# Side-chain preferences of a minibinder against a Leptospira Sce7726 family protein

The target is a Sce7726 family protein from Leptospira, possibly a single domain of it. The site lies at the C-terminal end of the sequence, where acid-rich helices lead into a tail of mixed hydrophobic and polar residues.

Target sequence: MKEDDLKIQLLNFLLKKTTKWVFLASEVPFLSMSRFIDLCAGTTRRTYAFEVKSDKDSLVRLNGQLKDMLQSFDYVIVVTTEKHVKNVLKNTPKKVGVYISNGIHLKVLRKPKLNEKLNSISVLSFILKSELIKAYRSLLPNLNINAFEVRKIIAKNINQKEIVKLKRIALKNKYERRTEVFLKEIGNKITGDDLEILRSDFPINLKIAE

Starting binder: GELRVRLVGPTTFELSYEGRSIPVEVLGVSPEEVARRRDAYVAMFQKYRDYFVRNVRRVAAAR

Predicted starting complex, target first:
């Protein structure tokens, strides 16, 4: 079973729920482009990171990937197959959700738990320096400081709940347009072509002739 | 089949597939930037070939 097949099953699973998703995006970079999130999703209240492990994937990097995602996301879930599921259940944190594919649909094997201990610097790294300055201008000594120093000042002076809310807004603003296009373009079922719209580097600022 | 991409206006590319063509305009960039990065835009259209081929076909079906 290929990675894209699992992503389609995941999207079908998420869209079948009554949950209103305010953004969906795939291949989302973080940690200075050293990591990518297979699927990132959010509501008005929570953010989700999904790691997809297909039949052909190695699990060698999985715990490092999950550790990094747990610094920034309310919920972290592994989506996988029968091949990997026993190893994943045994060797990953209990707060991490596990969804298994039967070849067609996903089932919840372990529910994710709310990750209450986030890292404020890591959360702020999803937000552009310009957006942070706009939100917290009065806290900053001047506008020439680098992005890391801006994050340090904000993390020191602003409670984590407000910072997490700002991240949700920033991600929504960044990815809502492709989510709207994706939801408009899908028909009765999601195709591989539809998945491309959600990729974080997809060229969303195009006008295609009618 | 082959997706062909050609810059035809200041910020407009023509995408052609199986004898049919559509214009695609790049928004929010200057003509000078598009000209400077033309090969990068062509590579991007080819990276997402299946999506753009679908759009070329859709316009043909509407006619």

The 63-residue binder pairs its third strand and an adjoining loop with the target's tail, from Asn205 to Ala209, and rests its helix against the tail and the preceding residues. Below, all residues numbered above 63 belong to the target, and the rest to the binder. Each step mutates the incumbent, the best design so far, and is judged against it. Structures and outcomes alike are model predictions, plausible but untested by experiment.

## The aromatic face of the helix and the adjacent strand

The first step puts tryptophan in place of Tyr51, which lies against the target's Ile197 and Phe202, and alanine in place of Phe52, which meets Pro203 and Leu206. The variant comes out behind in the prediction and is dropped. Trp51 touches Phe202, Leu206 and Ile208, Ala52 has no lasting contact, and the binder's Arg54 trades its salt bridges with Glu185 and Asp194 for one with Asp193. The larger ring probably cannot make up for the packing lost.

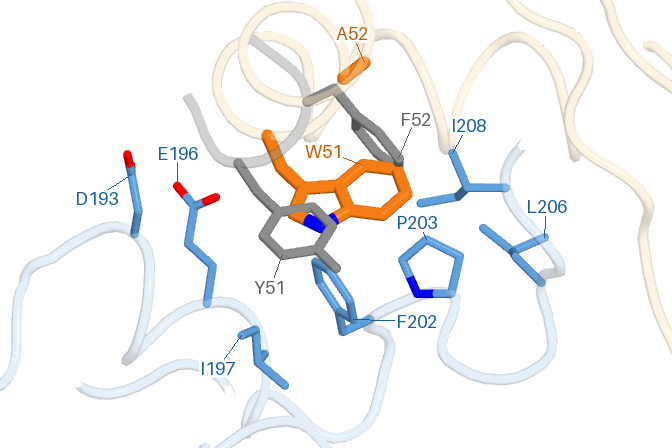
Tryptophan in place of Tyr51 and alanine in place of Phe52 near the target's Ile197, Phe202, Pro203 and Leu206, with old side chains gray, new ones orange and target residues blue. Throughout, dashed lines are the polar contacts of just the one model drawn; the text counts only contacts that most of the models share.

The next step combines tryptophan in place of Ile22, methionine in place of Leu27, phenylalanine in place of Tyr48 and lysine in place of Arg58. Ile22 grazes the target's Ile208, Leu27 lies along Asn205 to Lys207, and Arg58 has no regular partner. Tyr48 nestles among Glu196, Arg199, Asp201, Phe202 and Pro203, hydrogen-bonding to Arg199 and Asp201. Predicted affinity decreases. Phe48 keeps the packing but lacks the hydroxyl for those bonds, a plausible cause given that contacts at the other mutated positions change little.

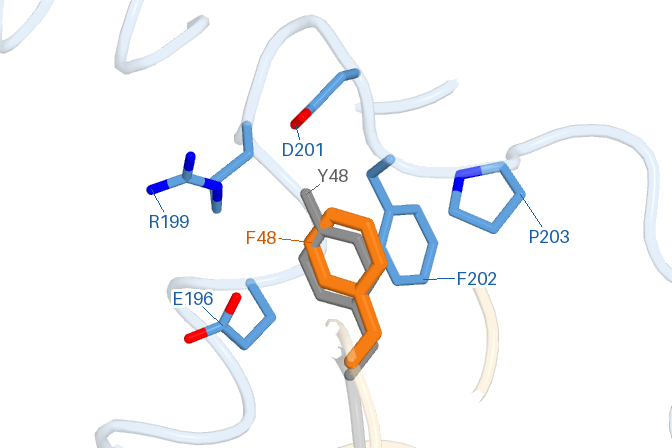
Phenylalanine in place of Tyr48, among the target's Glu196, Arg199, Asp201, Phe202 and Pro203.

Tyrosine in place of Leu27 and asparagine in place of Tyr48 then alter the same contacts, along Asn205 to Lys207 and around Asp201. The pair is computed to be strongly unfavorable. No reliable binding arrangement emerges, so the loss of the Tyr48 ring is only a suspected cause.

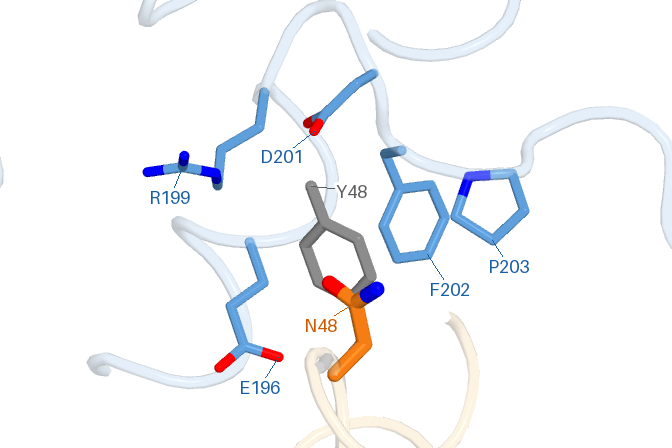
Asparagine in place of Tyr48, superimposed on the earlier design's pose beside the target's Arg199, Asp201 and Phe202.

Another step brings tyrosine in place of Glu25, whose backbone pairs with the target's Lys207, and isoleucine in place of Phe52, the neighbor of Pro203 and Leu206. Predicted affinity decreases sharply, and the starting design remains the incumbent. The variant cannot be placed on the target with confidence, leaving no contacts to explain the result.

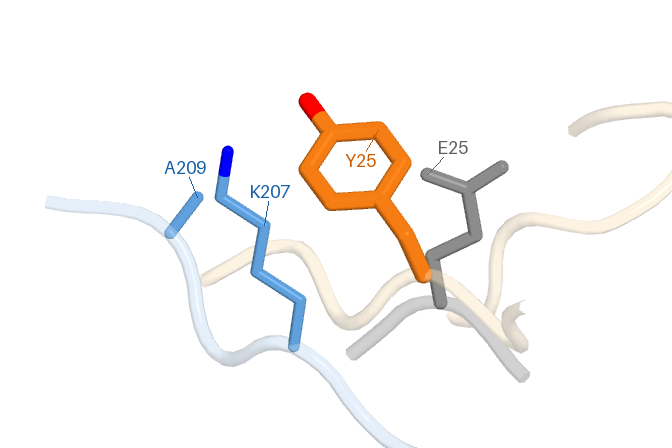
Tyrosine in place of Glu25, beside the target's Lys207 and Ala209.

## The acidic patch and the paired tail

The binder's Asp50 sits close to the target's Asp193 and Glu196, which share its negative charge. Asparagine in place of Asp50 is predicted to boost binding, and this variant becomes the incumbent. Asn50 rests against Asp193 and hydrogen-bonds to it. A neutral amide of nearly the same size apparently turns repulsion into attraction.

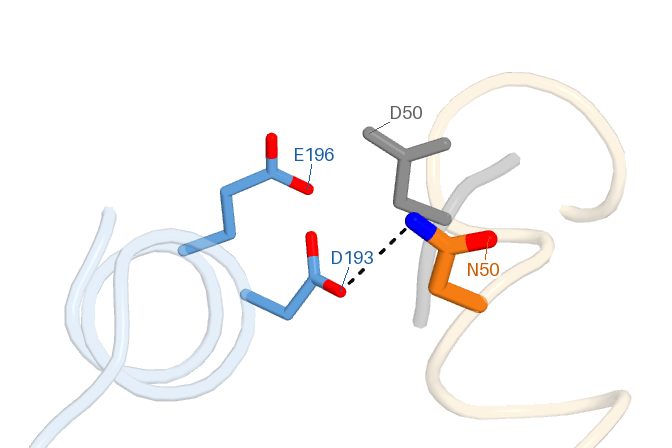
Asparagine in place of Asp50, near the target's Asp193 and Glu196.

Lysine in place of Ile22, at the edge of the target's Ile208, comes next with isoleucine in place of Leu27, alongside Asn205 to Lys207. The combination is computed to be unfavorable. Lys22 bonds to the backbone of Ala209 and Ile27 preserves the loop's contacts, while the binder's Val59 parts from Glu210. These changes offer no clear explanation.

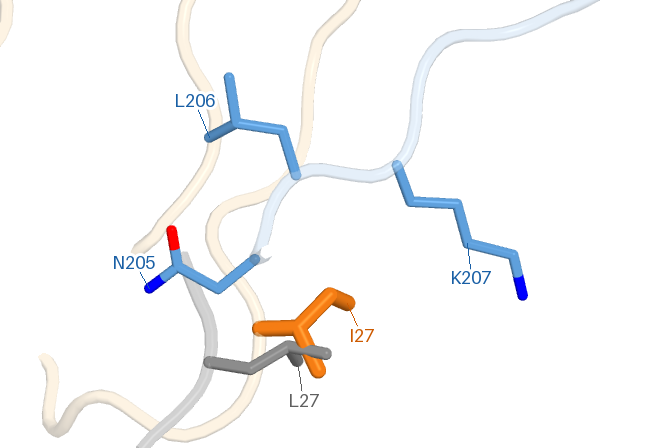
Isoleucine in place of Leu27, along the target's Asn205, Leu206 and Lys207.

Tyrosine in place of Glu25, the backbone partner of Lys207, now accompanies histidine in place of Tyr48, which in this incumbent packs from Glu196 to Pro203 and bonds to Asp201. The variant comes out far behind in the prediction. Tyr25 adds packing against Lys207 and Ala209, and His48 bonds to Glu196, but the Arg199 contact and Asp201 bond disappear, and Asn50 leaves Asp193. A loosened helix may be responsible, although neither mutation is isolated.

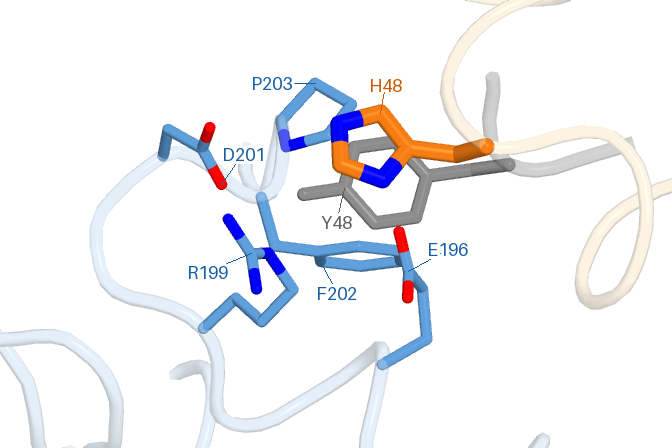
Histidine in place of Tyr48, with the target's Glu196, Arg199 and Asp201.

The following step sets tyrosine in place of Leu27, beside Asn205 to Lys207, and arginine in place of Val59, which touches the target's Ala209 and Glu210. Together they are predicted to diminish binding greatly. Arg59 gains a salt bridge to Glu210 and a bond to the Ala209 backbone, but Tyr27 no longer packs against Asn205, and the binder's Phe52 loses Pro203. The contacts do not readily account for so large a drop.

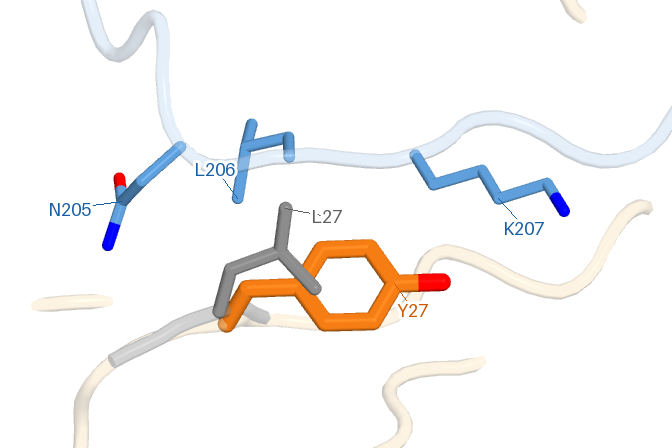
Tyrosine in place of Leu27, next to the target's Asn205, Leu206 and Lys207.

A broader step introduces aspartate in place of Glu25, tyrosine in place of Phe45, asparagine in place of Tyr51 and lysine in place of Arg54. Beforehand, Glu25 pairs with Lys207, Phe45 brushes Leu206, Tyr51 contacts Glu185, Ile197, Phe202 and Ile208, and Arg54 bridges to Asp194. Predicted affinity decreases, so the Asn50 design stays on. Asp25 keeps the pairing and Tyr45 meets Leu206. Asn51 bonds to Glu196 and the Asp193 backbone but packs only against Phe202, and Lys54 forms no salt bridge. The new polar bonds probably fail to repay these losses.

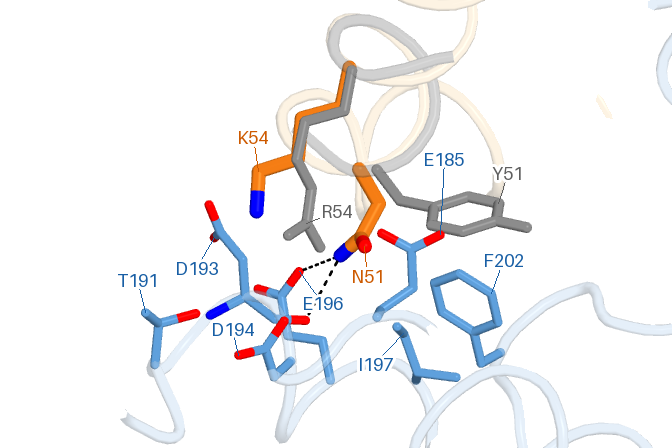
Asparagine in place of Tyr51 and lysine in place of Arg54, facing the target's Asp193, Asp194, Glu196, Ile197 and Phe202.

## Around the target's Leu206, Ile208 and Glu210

Leucine in place of Ile22 reshapes a side chain that only skims Ile208. Predicted affinity is essentially unchanged, and the incumbent stands. Leu22 sits more fully against Ile208, seemingly to little benefit.

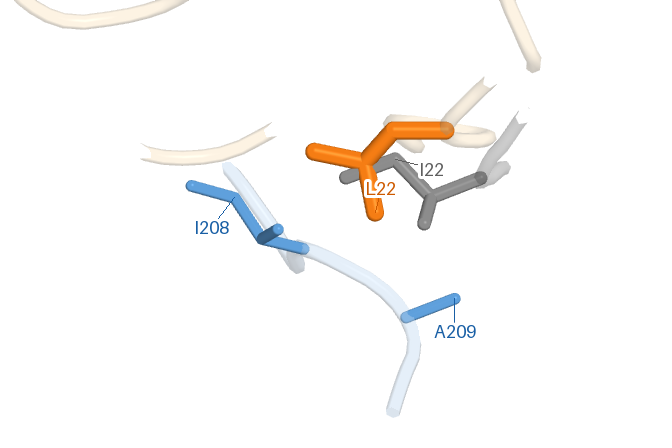
Leucine in place of Ile22, near the target's Ile208 and Ala209.

On the helix, isoleucine in place of Val53, which has no persistent target contact, joins glutamine in place of Asn55, which touches Ile208. The pair comes out ahead in the prediction and is carried forward. Ile53 stays off the target, Gln55 still touches Ile208, and Val59 loses Glu210, so the immediate contacts leave the gain unexplained. Later models show Gln55 hydrogen-bonding to Glu185, suggesting that its extra reach may help.

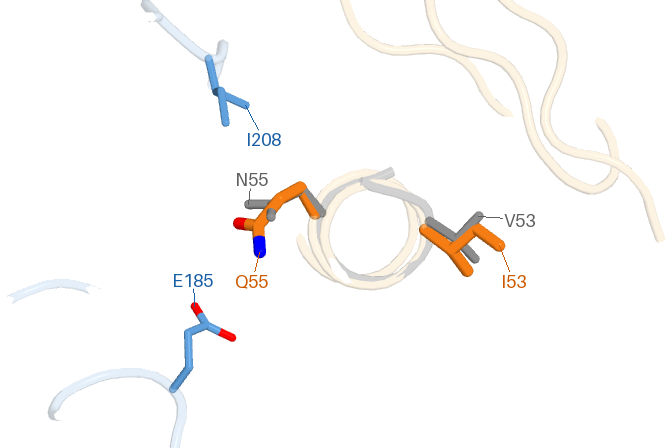
Glutamine in place of Asn55 and isoleucine in place of Val53, with the target's Glu185 and Ile208.

Next come aspartate in place of Arg20, glutamine in place of Arg37, valine in place of Phe45 and arginine in place of Ala62. Of the old residues, only Phe45 consistently touches the target, at Leu206. The set is computed to be favorable and forms the new incumbent. Val45 scarcely reaches Leu206, but the binder's Tyr41 now packs there. Arg62 bridges to Glu210, Tyr48 regains its bond to Arg199 and Ile22 settles against Ile208, while Val24 and Leu27 shed some packing. Repacking around the tail may contribute, but no single mutation can be credited.

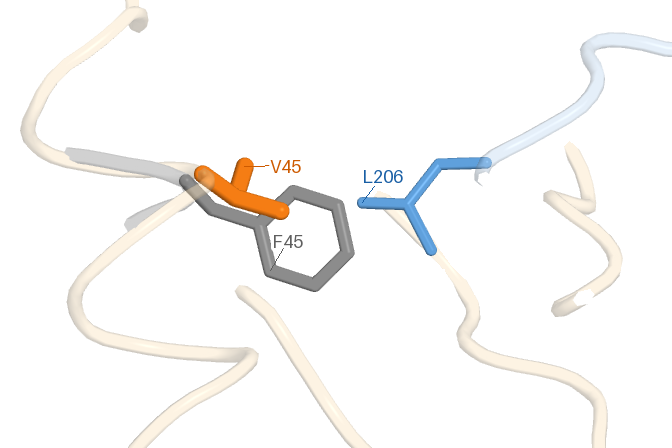
Valine in place of Phe45, beside the target's Leu206.

Methionine in place of Arg62 then replaces the salt-bridge partner of Glu210. The variant comes out about level in the prediction, and arginine is retained. Met62 makes no lasting contact, implying that the bridge adds little.

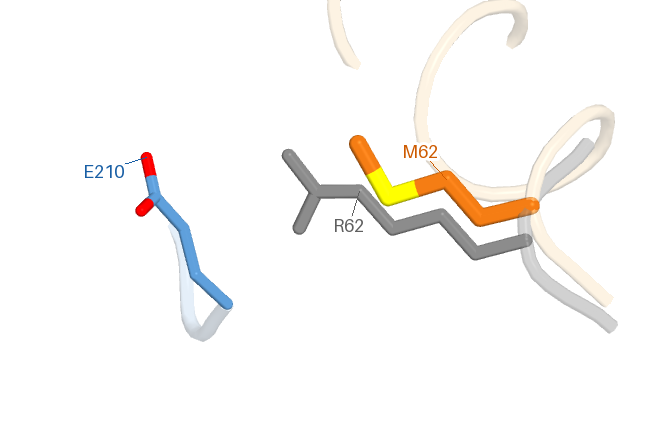
Methionine in place of Arg62, near the target's Glu210.

Leucine in place of Val59 enlarges a residue that now only brushes Ile208. The mutation is computed to be roughly neutral and is not kept. Leu59 grazes Ile208 and Ala209, probably too lightly to matter.

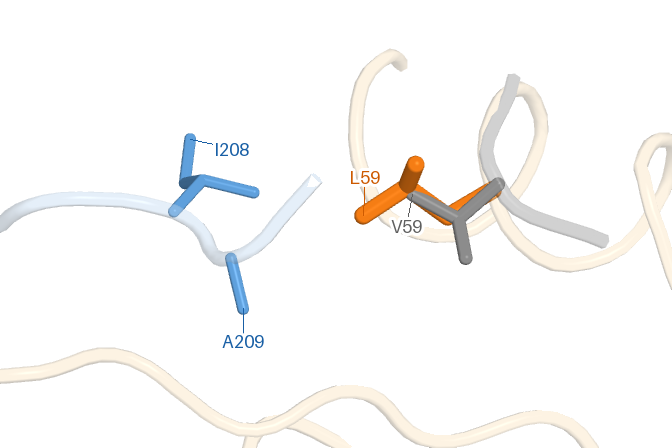
Leucine in place of Val59, by the target's Ile208 and Ala209.

## The helix center and the loop

Histidine in place of Tyr48 is paired here with asparagine in place of Gln55. Tyr48 bonds to Arg199 and Asp201 amid its usual packing, while Gln55 bonds to Glu185 and touches Ile208. Predicted affinity decreases steeply. His48 retains only Phe202 and Pro203, and Asn55 only Ile208. The lost hydrogen bonds likely matter: every variant lacking Tyr48 falls behind, though each carries other mutations too.

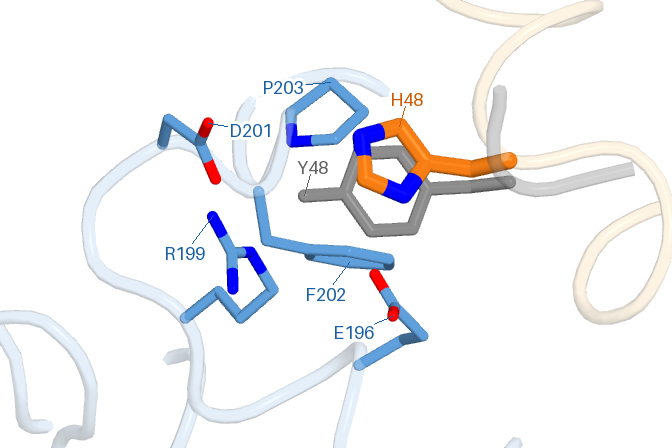
Histidine in place of Tyr48, among the target's Arg199, Asp201, Phe202 and Pro203.

In the loop, a step puts alanine in place of Val26, which contacts Leu206, and phenylalanine in place of Leu27, which lies against Asn205 and Lys207. Predicted binding holds about steady, and the incumbent remains. Ala26 makes only glancing contact and Phe27 packs against Lys207 alone, but the backbone pairing with Asn205 survives and is joined by a further hydrogen bond, perhaps offsetting the lost packing.

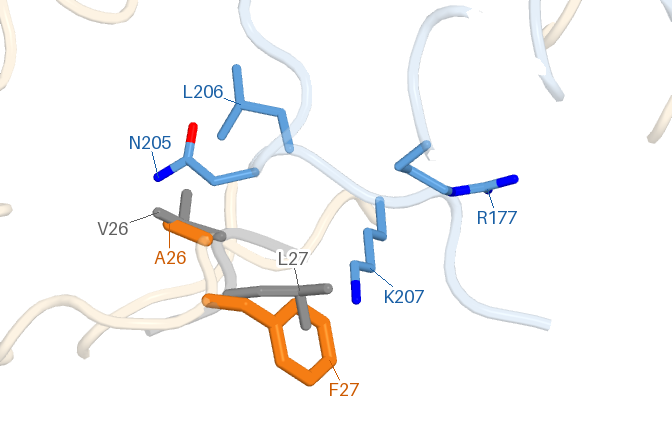
Phenylalanine in place of Leu27 and alanine in place of Val26, with the target's Arg177, Asn205, Leu206 and Lys207.

## The interface as a whole

The best design overall: GELRVRLVGPTTFELSYEGDSIPVEVLGVSPEEVARQRDAYVAMVQKYRNYFIRQVRRVAARR

It carries Asp20, Gln37, Val45, Asn50, Ile53, Gln55 and Arg62, and comes out far ahead of the start in the prediction, with a confidently modelled interface.

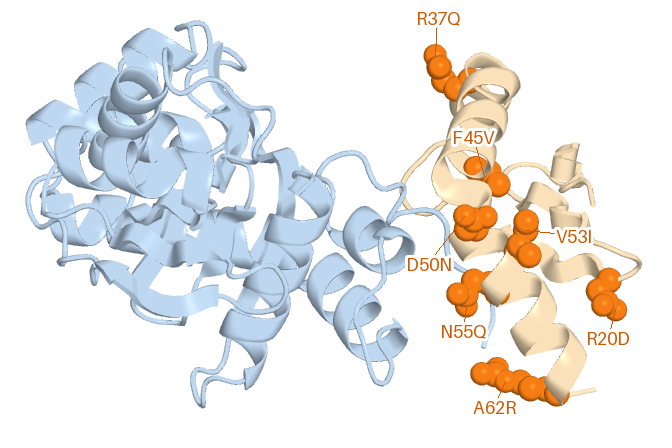
The final complex, with the target pale blue, the binder pale orange and side chains that differ from the start as orange spheres.

The predictions favor an aromatic helix face: Tyr48 with its hydroxyl toward the target's Arg199 and Asp201, Tyr51 against Ile197 and Phe202, and Phe52 against Pro203, Leu206 and Ile208. Alongside it, the backbone at binder positions 25 and 27 pairs with Lys207 and Asn205, while Val24, Val26 and Tyr41 cover Leu206. Facing the target's acids, they favor neutral amides at positions 50 and 55 and arginine at 54, with Asn50 the only gain traced to a single mutation. Leucine at 22 or 59 and methionine at 62 make little difference.

The predictions argue against a negative charge at position 50 and, on evidence from combined mutations, against replacing Tyr48, Tyr51 or Phe52 or placing tyrosine at 25 or 27. They favor preserving the aromatic core and removing nearby repulsion over simply adding contacts at the edge.